The target was a ribosomal protein eL8/eL30/eS12/Gadd45 domain-containing protein from Veillonellaceae.

Target sequence: MTLEELKDSDFVVGMKETERAIEKREASAVFIASDCDERISAPLLSACQASDIPAIQEFTKKEIGRACGIKVKAAAAAVLKKR

Starting antibody Fv, numbered sequentially along each chain: VH: EVQLVQSGAEVKKPGASVKVSCKASGYTFTFYAMHWVRQAPGQGLEWIGGIIIGNGMTIYRRKFQGRVTMTADTSTSTVYMELSSLRSEDTAVYYCARLEAGDDEYWGQGTLVTVSS VL: DVQVTQSPSSLSASVGDRVTITCRSSQSLTDKYGENDLSWYLHKPGKAPQLLIYEGSKRASGVPDRFSGSGSGTDFTLTISSLQPEDFATYYCMQSLEYPLTFGQGTKVEIK

Folding the sequences together gives this model.
């Protein structure tokens, strides 16, 4: 999944928002920043694997933030399922 | 051409609320966040918060938490910032701005809010 | 929160002068790609702020060559190589490493 697909999707951005989307089974894919501290990224990756959610780890915090239309960097974002 | 056009000046009494509008045109409204920045007389620029239009997610500077609400109306491409429990130190020019990483920035013309008894 | 502090608070200069303004951050603004999350703005009374420099040193579209940004990490400088009459304004640095976005206190440049 590309950054353009993220930008055009229904998404949430940020660690807390992404974690909530996974917990509520609302996420169809998750972006995890490639330059994030492993103590932050590893639990999120584990949650994705446990829920069989694709995790995309090839983009930086800056790239994820830009795709989500925010000024700052984002450690994570989740693409939401269509209801 | 991207444009952000804000509502007109407001005069309010302490304890009241103000709601400033920012109408966007010239781009896909839901693809970007909108930020609010103010400048009180004799002071510098101060970021208040922002809203991601596409999902309604808001982020507020802590000092405004509980007093500020940012909303968007996608049918009119308009963002609103409401500030409650106004004090004299809230007298400022309020700007909406589309801020994004890089140089892709646009600012509204500013809205003067005066709080006086 | 990340704090940024500007120096000087104000200065007076003549047309043609070289002007430098500094911005110091409470923590490094350099990301893992070596880019600095610092911007410089020009602000005149009655006008919206105008972006001059982004990512520490990159000139925004339409900004004259006399404006340049330098520095990295915690220390940044805006330079105006030859001050023009239209450069009378207050200048702000802003960090965008993390929320809340924070501005320096401003530097007022007065031209005779």
């Amino acid at each position: 999944m590309t950054l353009e697909e993220l930008k055009d999707s229904d998404f949430v951005v940020g660690m807390k928002e992404t974690e909530r989307a996974i917990e509520k089974r609302e996420a169809s894919a998750v972006f995890i920043a490639s330059d994030c501290d492993e103590r932050i990224s590893a639990p999120l990756l584990s949650a994705c694997q446990a829920s069989d959610i694709p995790a995309i780890q090839e983009f930086t915090k800056k790239e994820i933030g830009r795709a989500c239309g925010i000024k700052v960097k984002a450690a994570a974002a989740a693409v939401l399922k269509k209801r | 051409e991207v444009q952000l056009v804000q509502s007109g000046a407001e005069v309010k009494k302490p304890g009241a609320s103000v709601k400033v509008s920012c109408k966007a045109s010239g781009y896909t409204f839901t693809f970007y966040a909108m930020h609010w920045v103010r400048q009180a007389p004799g002071q510098g620029l101060e970021w208040i918060g922002g809203i991601i239009i596409g999902n309604g997610m808001t982020i507020y500077r802590r000092k405004f938490q509980g007093r500020v609400t940012m909303t968007a109306d996608t049918s009119t491409s308009t963002v609103y910032m409401e500030l409650s429990s106004l004090r004299s130190e809230d007298t400022a020019v309020y700007y909406c701005a589309r801020l994004e990483a890089g140089d892709d920035e646009y600012w509204g013309q500013g809205t003067l809010v005066t709080v006086s008894s | 929160d990340v704090q940024v502090t500007q120096s000087p608070s104000s200065l007076s200069a003549s047309v043609g002068d070289r002007v430098t303004i500094t911005c110091r951050s409470s923590q490094s603004l350099t990301d893992k790609y070596g880019e600095n999350d610092l911007s410089w703005y020009l602000h005149k009374p009655g006008k919206a702020p105008q972006l001059l420099i982004y990512e520490g040193s990159k000139r925004a579209s339409g900004v004259p060559d006399r404006f340049s940004g330098s520095g990295s990490g915690t220390d940044f400088t805006l330079t105006i190589s030859s001050l023009q009459p239209e450069d009378f304004a207050t200048y702000y640095c802003m960090q965008s490493l993390e929320y809340p976005l924070t501005f320096g206190q401003g530097t007022k440049v007065e031209i005779k």

Every structure and every effect on binding described here was predicted by computation, and none was measured.

The first round made the heavy-chain swap A101E in CDR-H3, where alanine only grazed target R66, I70 and K71. Predicted affinity following the swap turned out lower, so the starting design remained the parent sequence. The variant could not be placed reliably on the target. Despite the basic residues nearby, partly burying a carboxylate may have cost more than it returned.

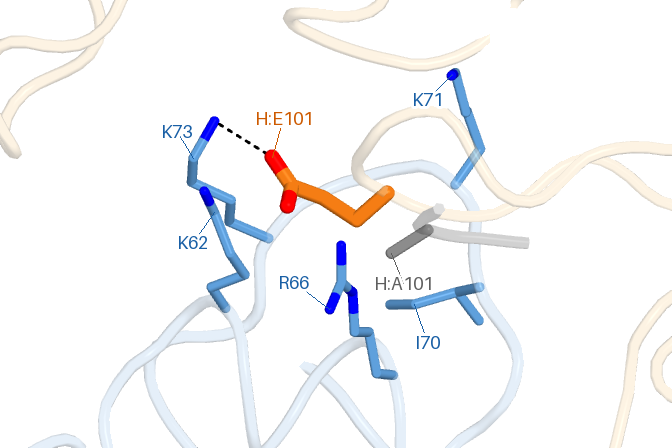
Heavy-chain A101E, with the old side chain in gray, the new one in orange and target K62, R66, I70, K71 and K73 in blue. Dashes in these pictures mark polar contacts in a single prediction; the text goes by what most predictions agree on, which may be fewer bonds.

Round two tried heavy-chain A33Q in CDR-H1, where the alanine backbone hydrogen-bonded to the backbone of target G69. The model expected binding to fall, and alanine stayed. No dependable pose emerged, but such a close approach between backbones probably left little room for glutamine.

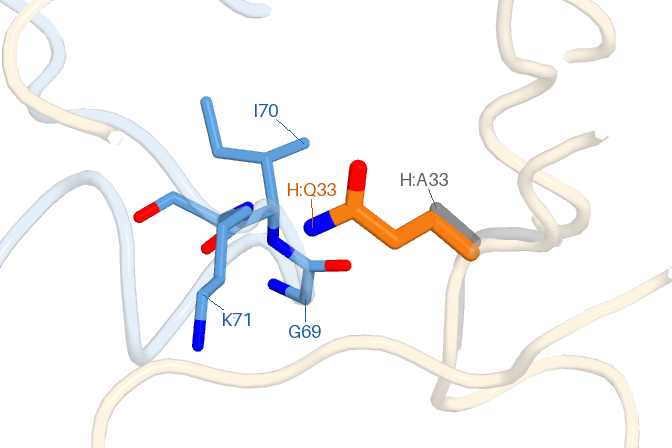
Heavy-chain A33Q laid onto the parent pose, near target G69, I70 and K71.

Round three returned to the heavy-chain alanine that brushed target R66, I70 and K71, with A101D. This swap weakened predicted binding and was dropped. The pose was again uncertain. With acids of both lengths faring poorly, charge seemed a likelier problem than reach.

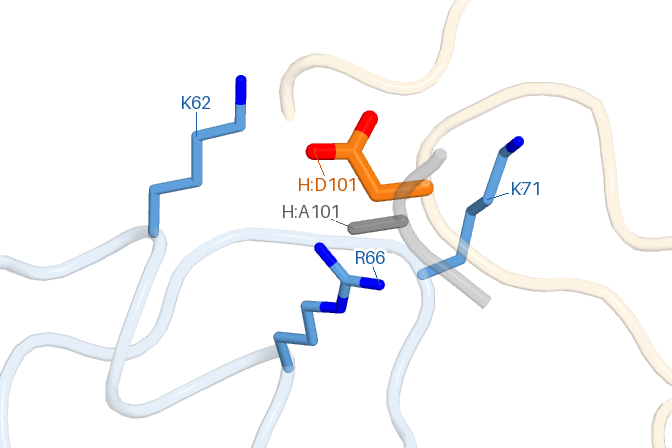
Heavy-chain A101D beside target K62, R66 and K71.

In round four, light-chain E98D shortened a CDR-L3 glutamate that scarcely reached target V72. Computed affinity came out lower, and glutamate was retained. The model settled on no clear pose, and so faint an original contact did not explain the loss.

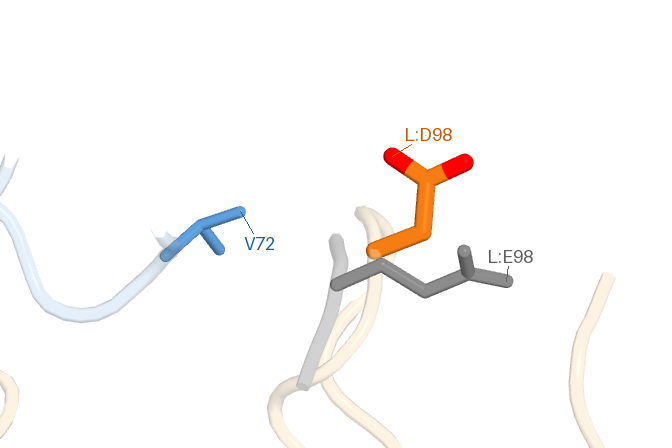
Light-chain E98D beside target V72.

Round five made heavy-chain E100V in CDR-H3, where glutamate used its backbone to hydrogen-bond with target K71. Binding was expected to rise, and the swap entered the parent sequence. Valine packed against target R66 and G69. The old hydrogen bond had not required an acidic side chain, so a compact nonpolar one probably made better use of the space.

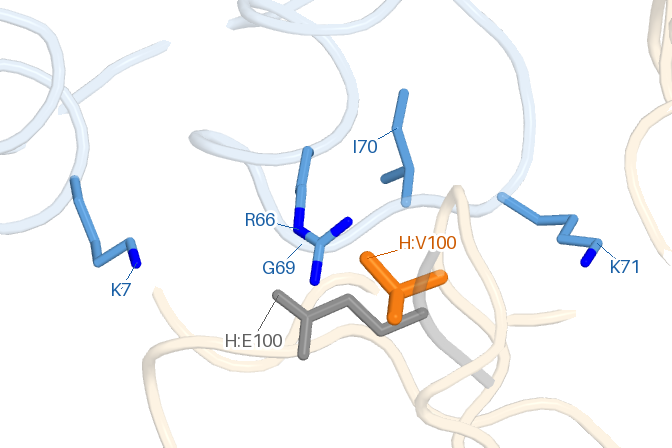
Heavy-chain E100V with target K7, R66, G69, I70 and K71.

Round six tested heavy-chain F31H in CDR-H1, where phenylalanine rested against target K7 and D8. The swap strengthened modelled binding and was carried forward. Histidine still lay against target K7 and now hydrogen-bonded to D8. A ring with polar nitrogens apparently suited this charged patch better than a purely hydrocarbon one.

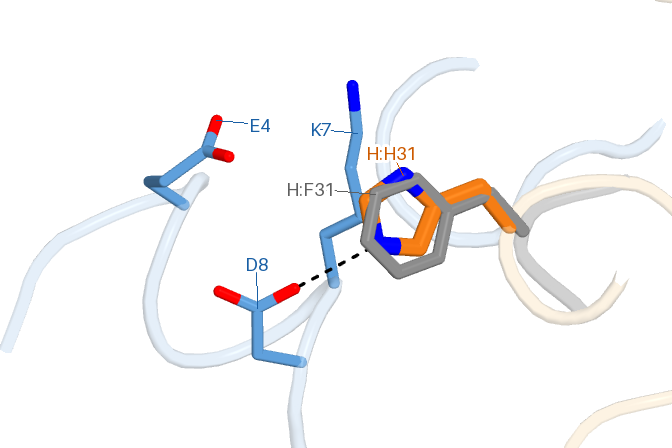
Heavy-chain F31H with target E4, K7 and D8.

Round seven introduced heavy-chain A101L. By then, the alanine backbone hydrogen-bonded to target R66 and to the backbone of I70. Predicted affinity turned out higher, and leucine joined the parent sequence. It preserved the bond to target I70 and nestled among K62, G65, R66, K71, V72 and K73, although heavy-chain V100 lost its packing with target R66. Lysine and arginine carry long hydrocarbon stems beneath their charged tips, which may explain why this basic site favored leucine over either acid.

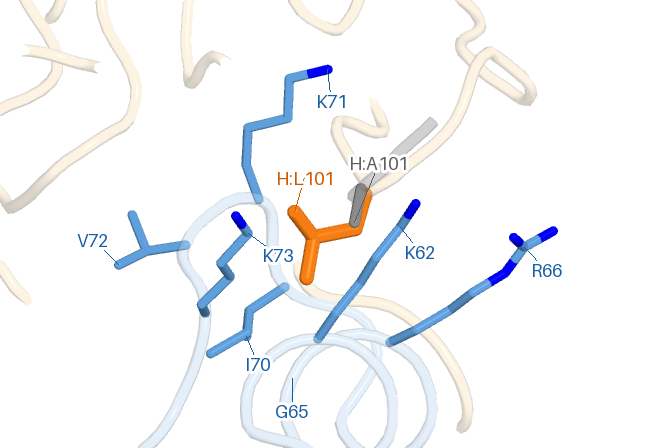
Heavy-chain A101L among target K62, G65, R66 and I70 through K73.

Round eight combined heavy-chain N55A in CDR-H2 with light-chain Y33R in CDR-L1. The asparagine had hydrogen-bonded to the backbone of target F11, and the tyrosine had leaned on target D35. For the pair, the model expected binding to rise, and both were kept. Alanine packed against target F11 and arginine against target D35, which light-chain K32 no longer pressed on. Nonpolar contact with the phenylalanine or positive charge near the aspartate could have helped, but neither swap was tested alone.

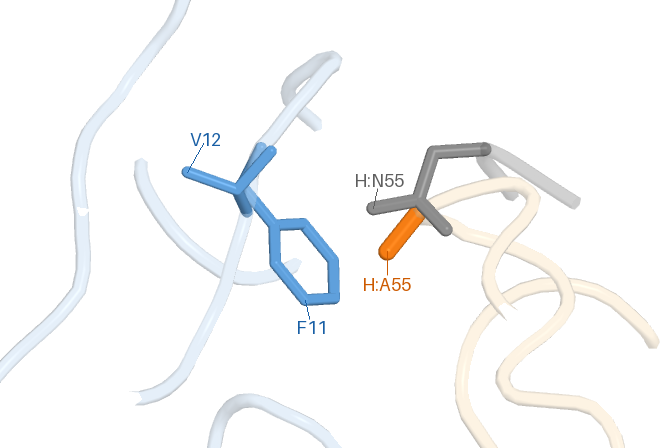
Heavy-chain N55A beside target F11 and V12.

Round nine made light-chain L101H in CDR-L3, replacing a leucine that lay against target K71. The swap greatly weakened predicted binding and was discarded. Histidine touched the same lysine, so the contacts alone did not account for the drop. A rigid polar ring may have been a poor partner for the lysine's stem.

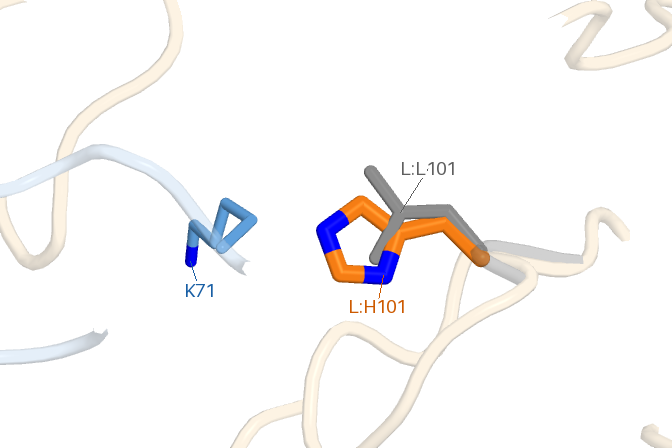
Light-chain L101H near target K71, with the parent laid onto the new pose.

Round ten paired light-chain E55W and K58W in CDR-L2. The glutamate had formed a salt bridge with target K62, while the lysine had held a like charge near that same residue. Computed affinity turned out far lower, and neither swap was kept. There was no trustworthy pose to inspect. Losing the salt bridge or adding two bulky rings plausibly outweighed any relief from repulsion.

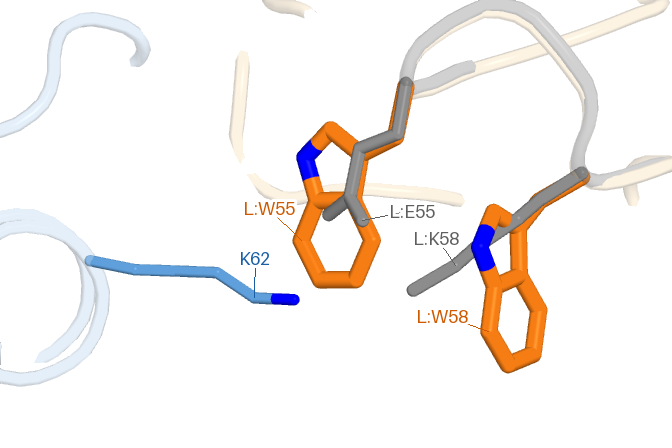
Light-chain E55W and K58W laid onto the parent pose, near target K62.

In round eleven, heavy-chain E105W replaced the CDR-H3 glutamate that was salt-bridged to target K71. The model expected binding to fall sharply, so the parent sequence stood. The variant's placement was uncertain, but tryptophan could not supply a countercharge, and the lysine probably needed one in its largely nonpolar surroundings.

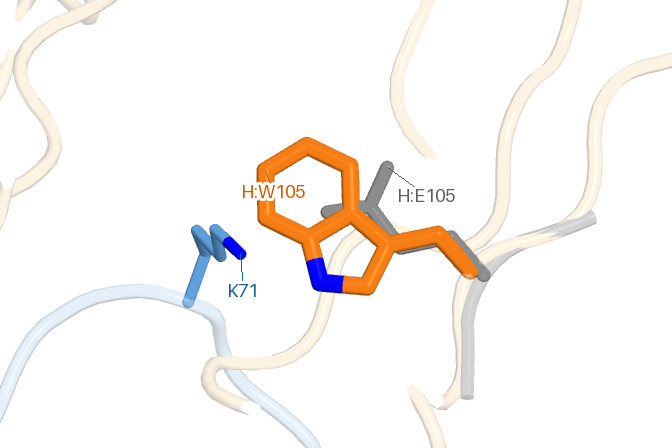
Heavy-chain E105W laid onto the parent pose, near target K71.

Round twelve reversed a CDR-L1 charge with light-chain K32D, at a lysine that only skimmed target D35 and D37. The swap left predicted binding about unchanged and was not adopted. Aspartate made no lasting contact with the target, suggesting that this position lay too far out for its charge to matter much.

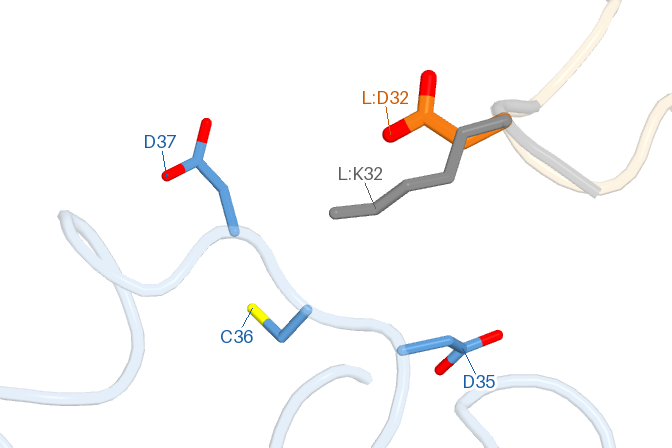
Light-chain K32D with target D35, C36 and D37.

Round thirteen tried heavy-chain A33Y, at the alanine whose backbone paired with that of target G69. Modelled affinity came out much lower, and alanine stayed. Tyrosine maintained the backbone bond and reached target V13 and I70, but heavy-chain A55 lost its contact with target F11. Together with the glutamine result, this suggested a cramped site where added bulk disturbed the surrounding fit.

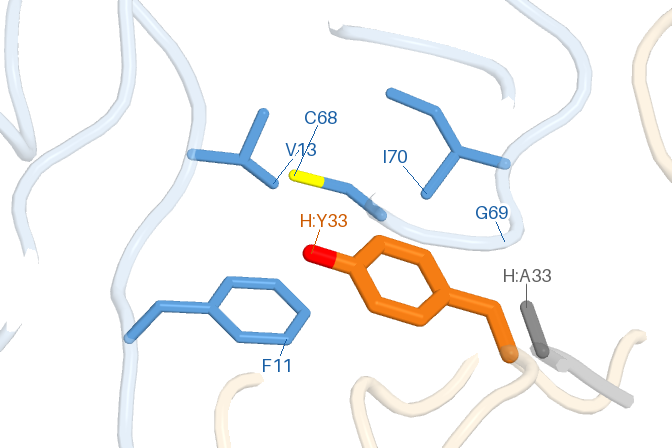
Heavy-chain A33Y among target F11, V13, C68, G69 and I70.

Round fourteen made heavy-chain H31E, replacing the histidine that rested on target K7 and hydrogen-bonded to D8. Binding was expected to fall steeply, and histidine was retained. No convincing pose was found. Glutamate likely sacrificed the ring's packing while bringing a repelling charge toward target D8.

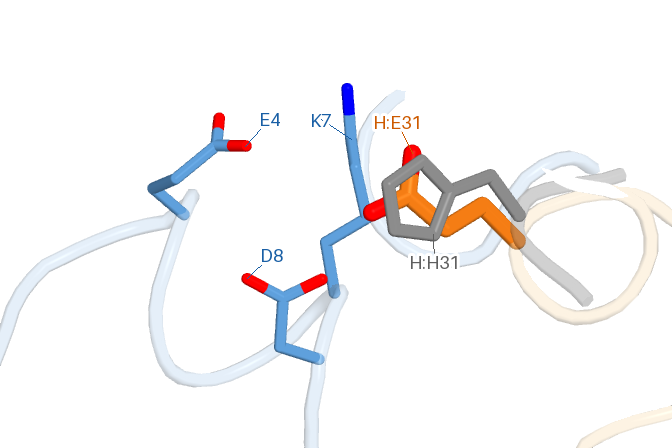
Heavy-chain H31E laid onto the parent pose, near target E4, K7 and D8.

Round fifteen joined heavy-chain A55M with light-chain K32G. The alanine had sat against target F11, and the lysine had lightly brushed target D35 and D37. Together, the swaps left computed binding roughly where it was, and neither was carried forward. Glycine had no persistent target contact. Methionine reached target V12, V13 and E17, but heavy-chain M57 lost its contacts with target V12 and V13, and heavy-chain I52 parted from target F11. The new packing seemed mostly to replace what its neighbors had provided.

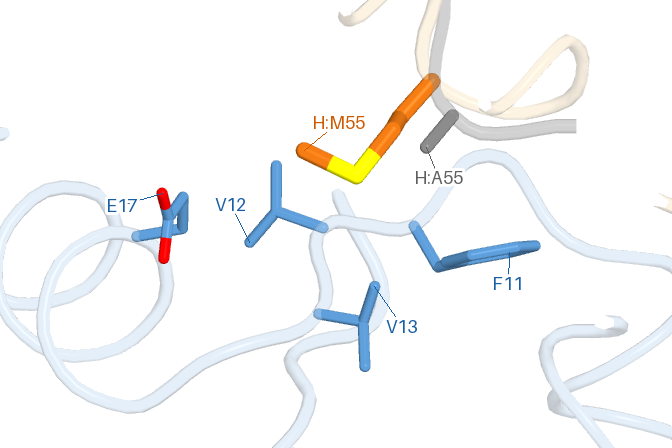
Heavy-chain A55M with target F11, V12, V13 and E17.

Round sixteen combined light-chain E55R and L101V, altering the glutamate bridged to target K62 and the leucine beside target K71. Predicted affinity turned out far lower, and both swaps were rejected. The complex could not be modelled with confidence. Arginine presumably turned an attraction into a repulsion, and valine may have fallen short of target K71, but their effects could not be separated.

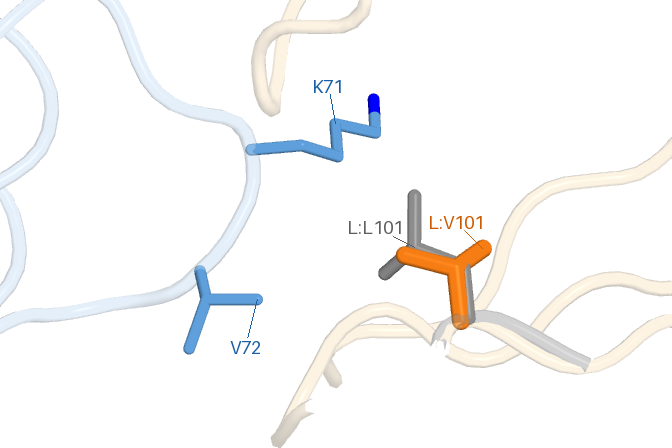
Light-chain L101V laid onto the parent pose, near target K71 and V72.

Round seventeen tested heavy-chain G54K in CDR-H2, where glycine made only glancing contact with target S9, D10 and F11. The model expected binding to hold about level, and the parent sequence stayed as it was. Lysine hydrogen-bonded to the backbone of target D8 and lay along D8, S9 and F11, while light-chain K32 regained its packing with target D35. The cost of ordering a flexible, well-solvated side chain may have offset these contacts.

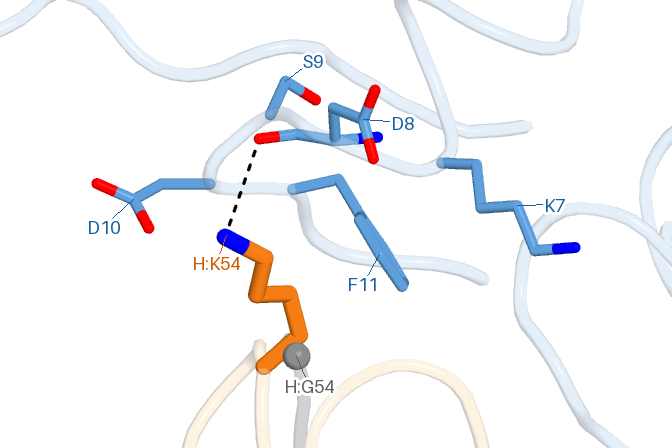
Heavy-chain G54K with target K7, D8, S9, D10 and F11.

The best design in the series carried heavy-chain F31H, N55A, E100V and A101L, along with light-chain Y33R. It was predicted to bind far better than the start, with a confidently modelled interface.

Final sequence: VH: EVQLVQSGAEVKKPGASVKVSCKASGYTFTHYAMHWVRQAPGQGLEWIGGIIIGAGMTIYRRKFQGRVTMTADTSTSTVYMELSSLRSEDTAVYYCARLVLGDDEYWGQGTLVTVSS VL: DVQVTQSPSSLSASVGDRVTITCRSSQSLTDKRGENDLSWYLHKPGKAPQLLIYEGSKRASGVPDRFSGSGSGTDFTLTISSLQPEDFATYYCMQSLEYPLTFGQGTKVEIK

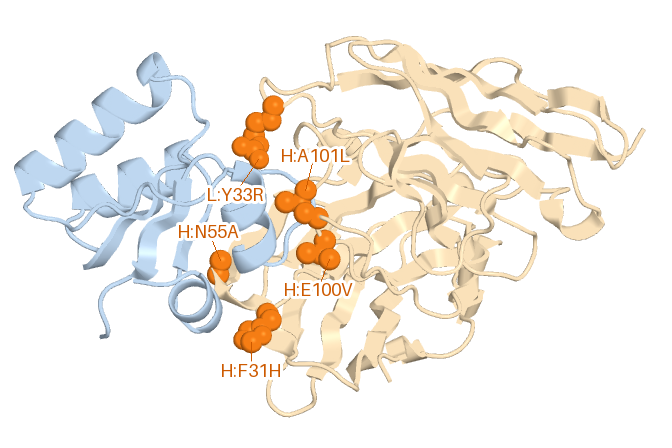
The whole final complex, with the target in pale blue, the binder in pale orange and the side chains that differ from the start as orange spheres.

Overall, the predictions favored a binder that gripped the target's G69 to K73 loop with backbone hydrogen bonds, nonpolar packing and well-placed acids. Heavy-chain positions 100 and 101 did best with valine and leucine, and worse with acidic side chains. Heavy-chain L99 and light-chain M94, S96 and L101 surrounded target K71, while heavy-chain E105 answered its charge. Light-chain E55 paired with target K62, and light-chain D31, E35 and D37, which were never varied, paired with target K73.

Beside that loop, the model preferred a small residue at heavy-chain position 33 and a hydrogen-bonding ring at heavy-chain position 31, facing target K7 and D8. Nonpolar heavy-chain I52, A55 and M57 covered the target's F11 to V13 strand, and light-chain R33 met target D35, although the alanine and arginine were favored only as a pair. Lengthening heavy-chain residues 54 or 55 brought no evident gain. The predictions argued against bulk at heavy-chain 33, acids at heavy-chain 31 or 101, shortening light-chain E98, and variants that gave up light-chain L101 or the glutamates paired with target K62 and K71.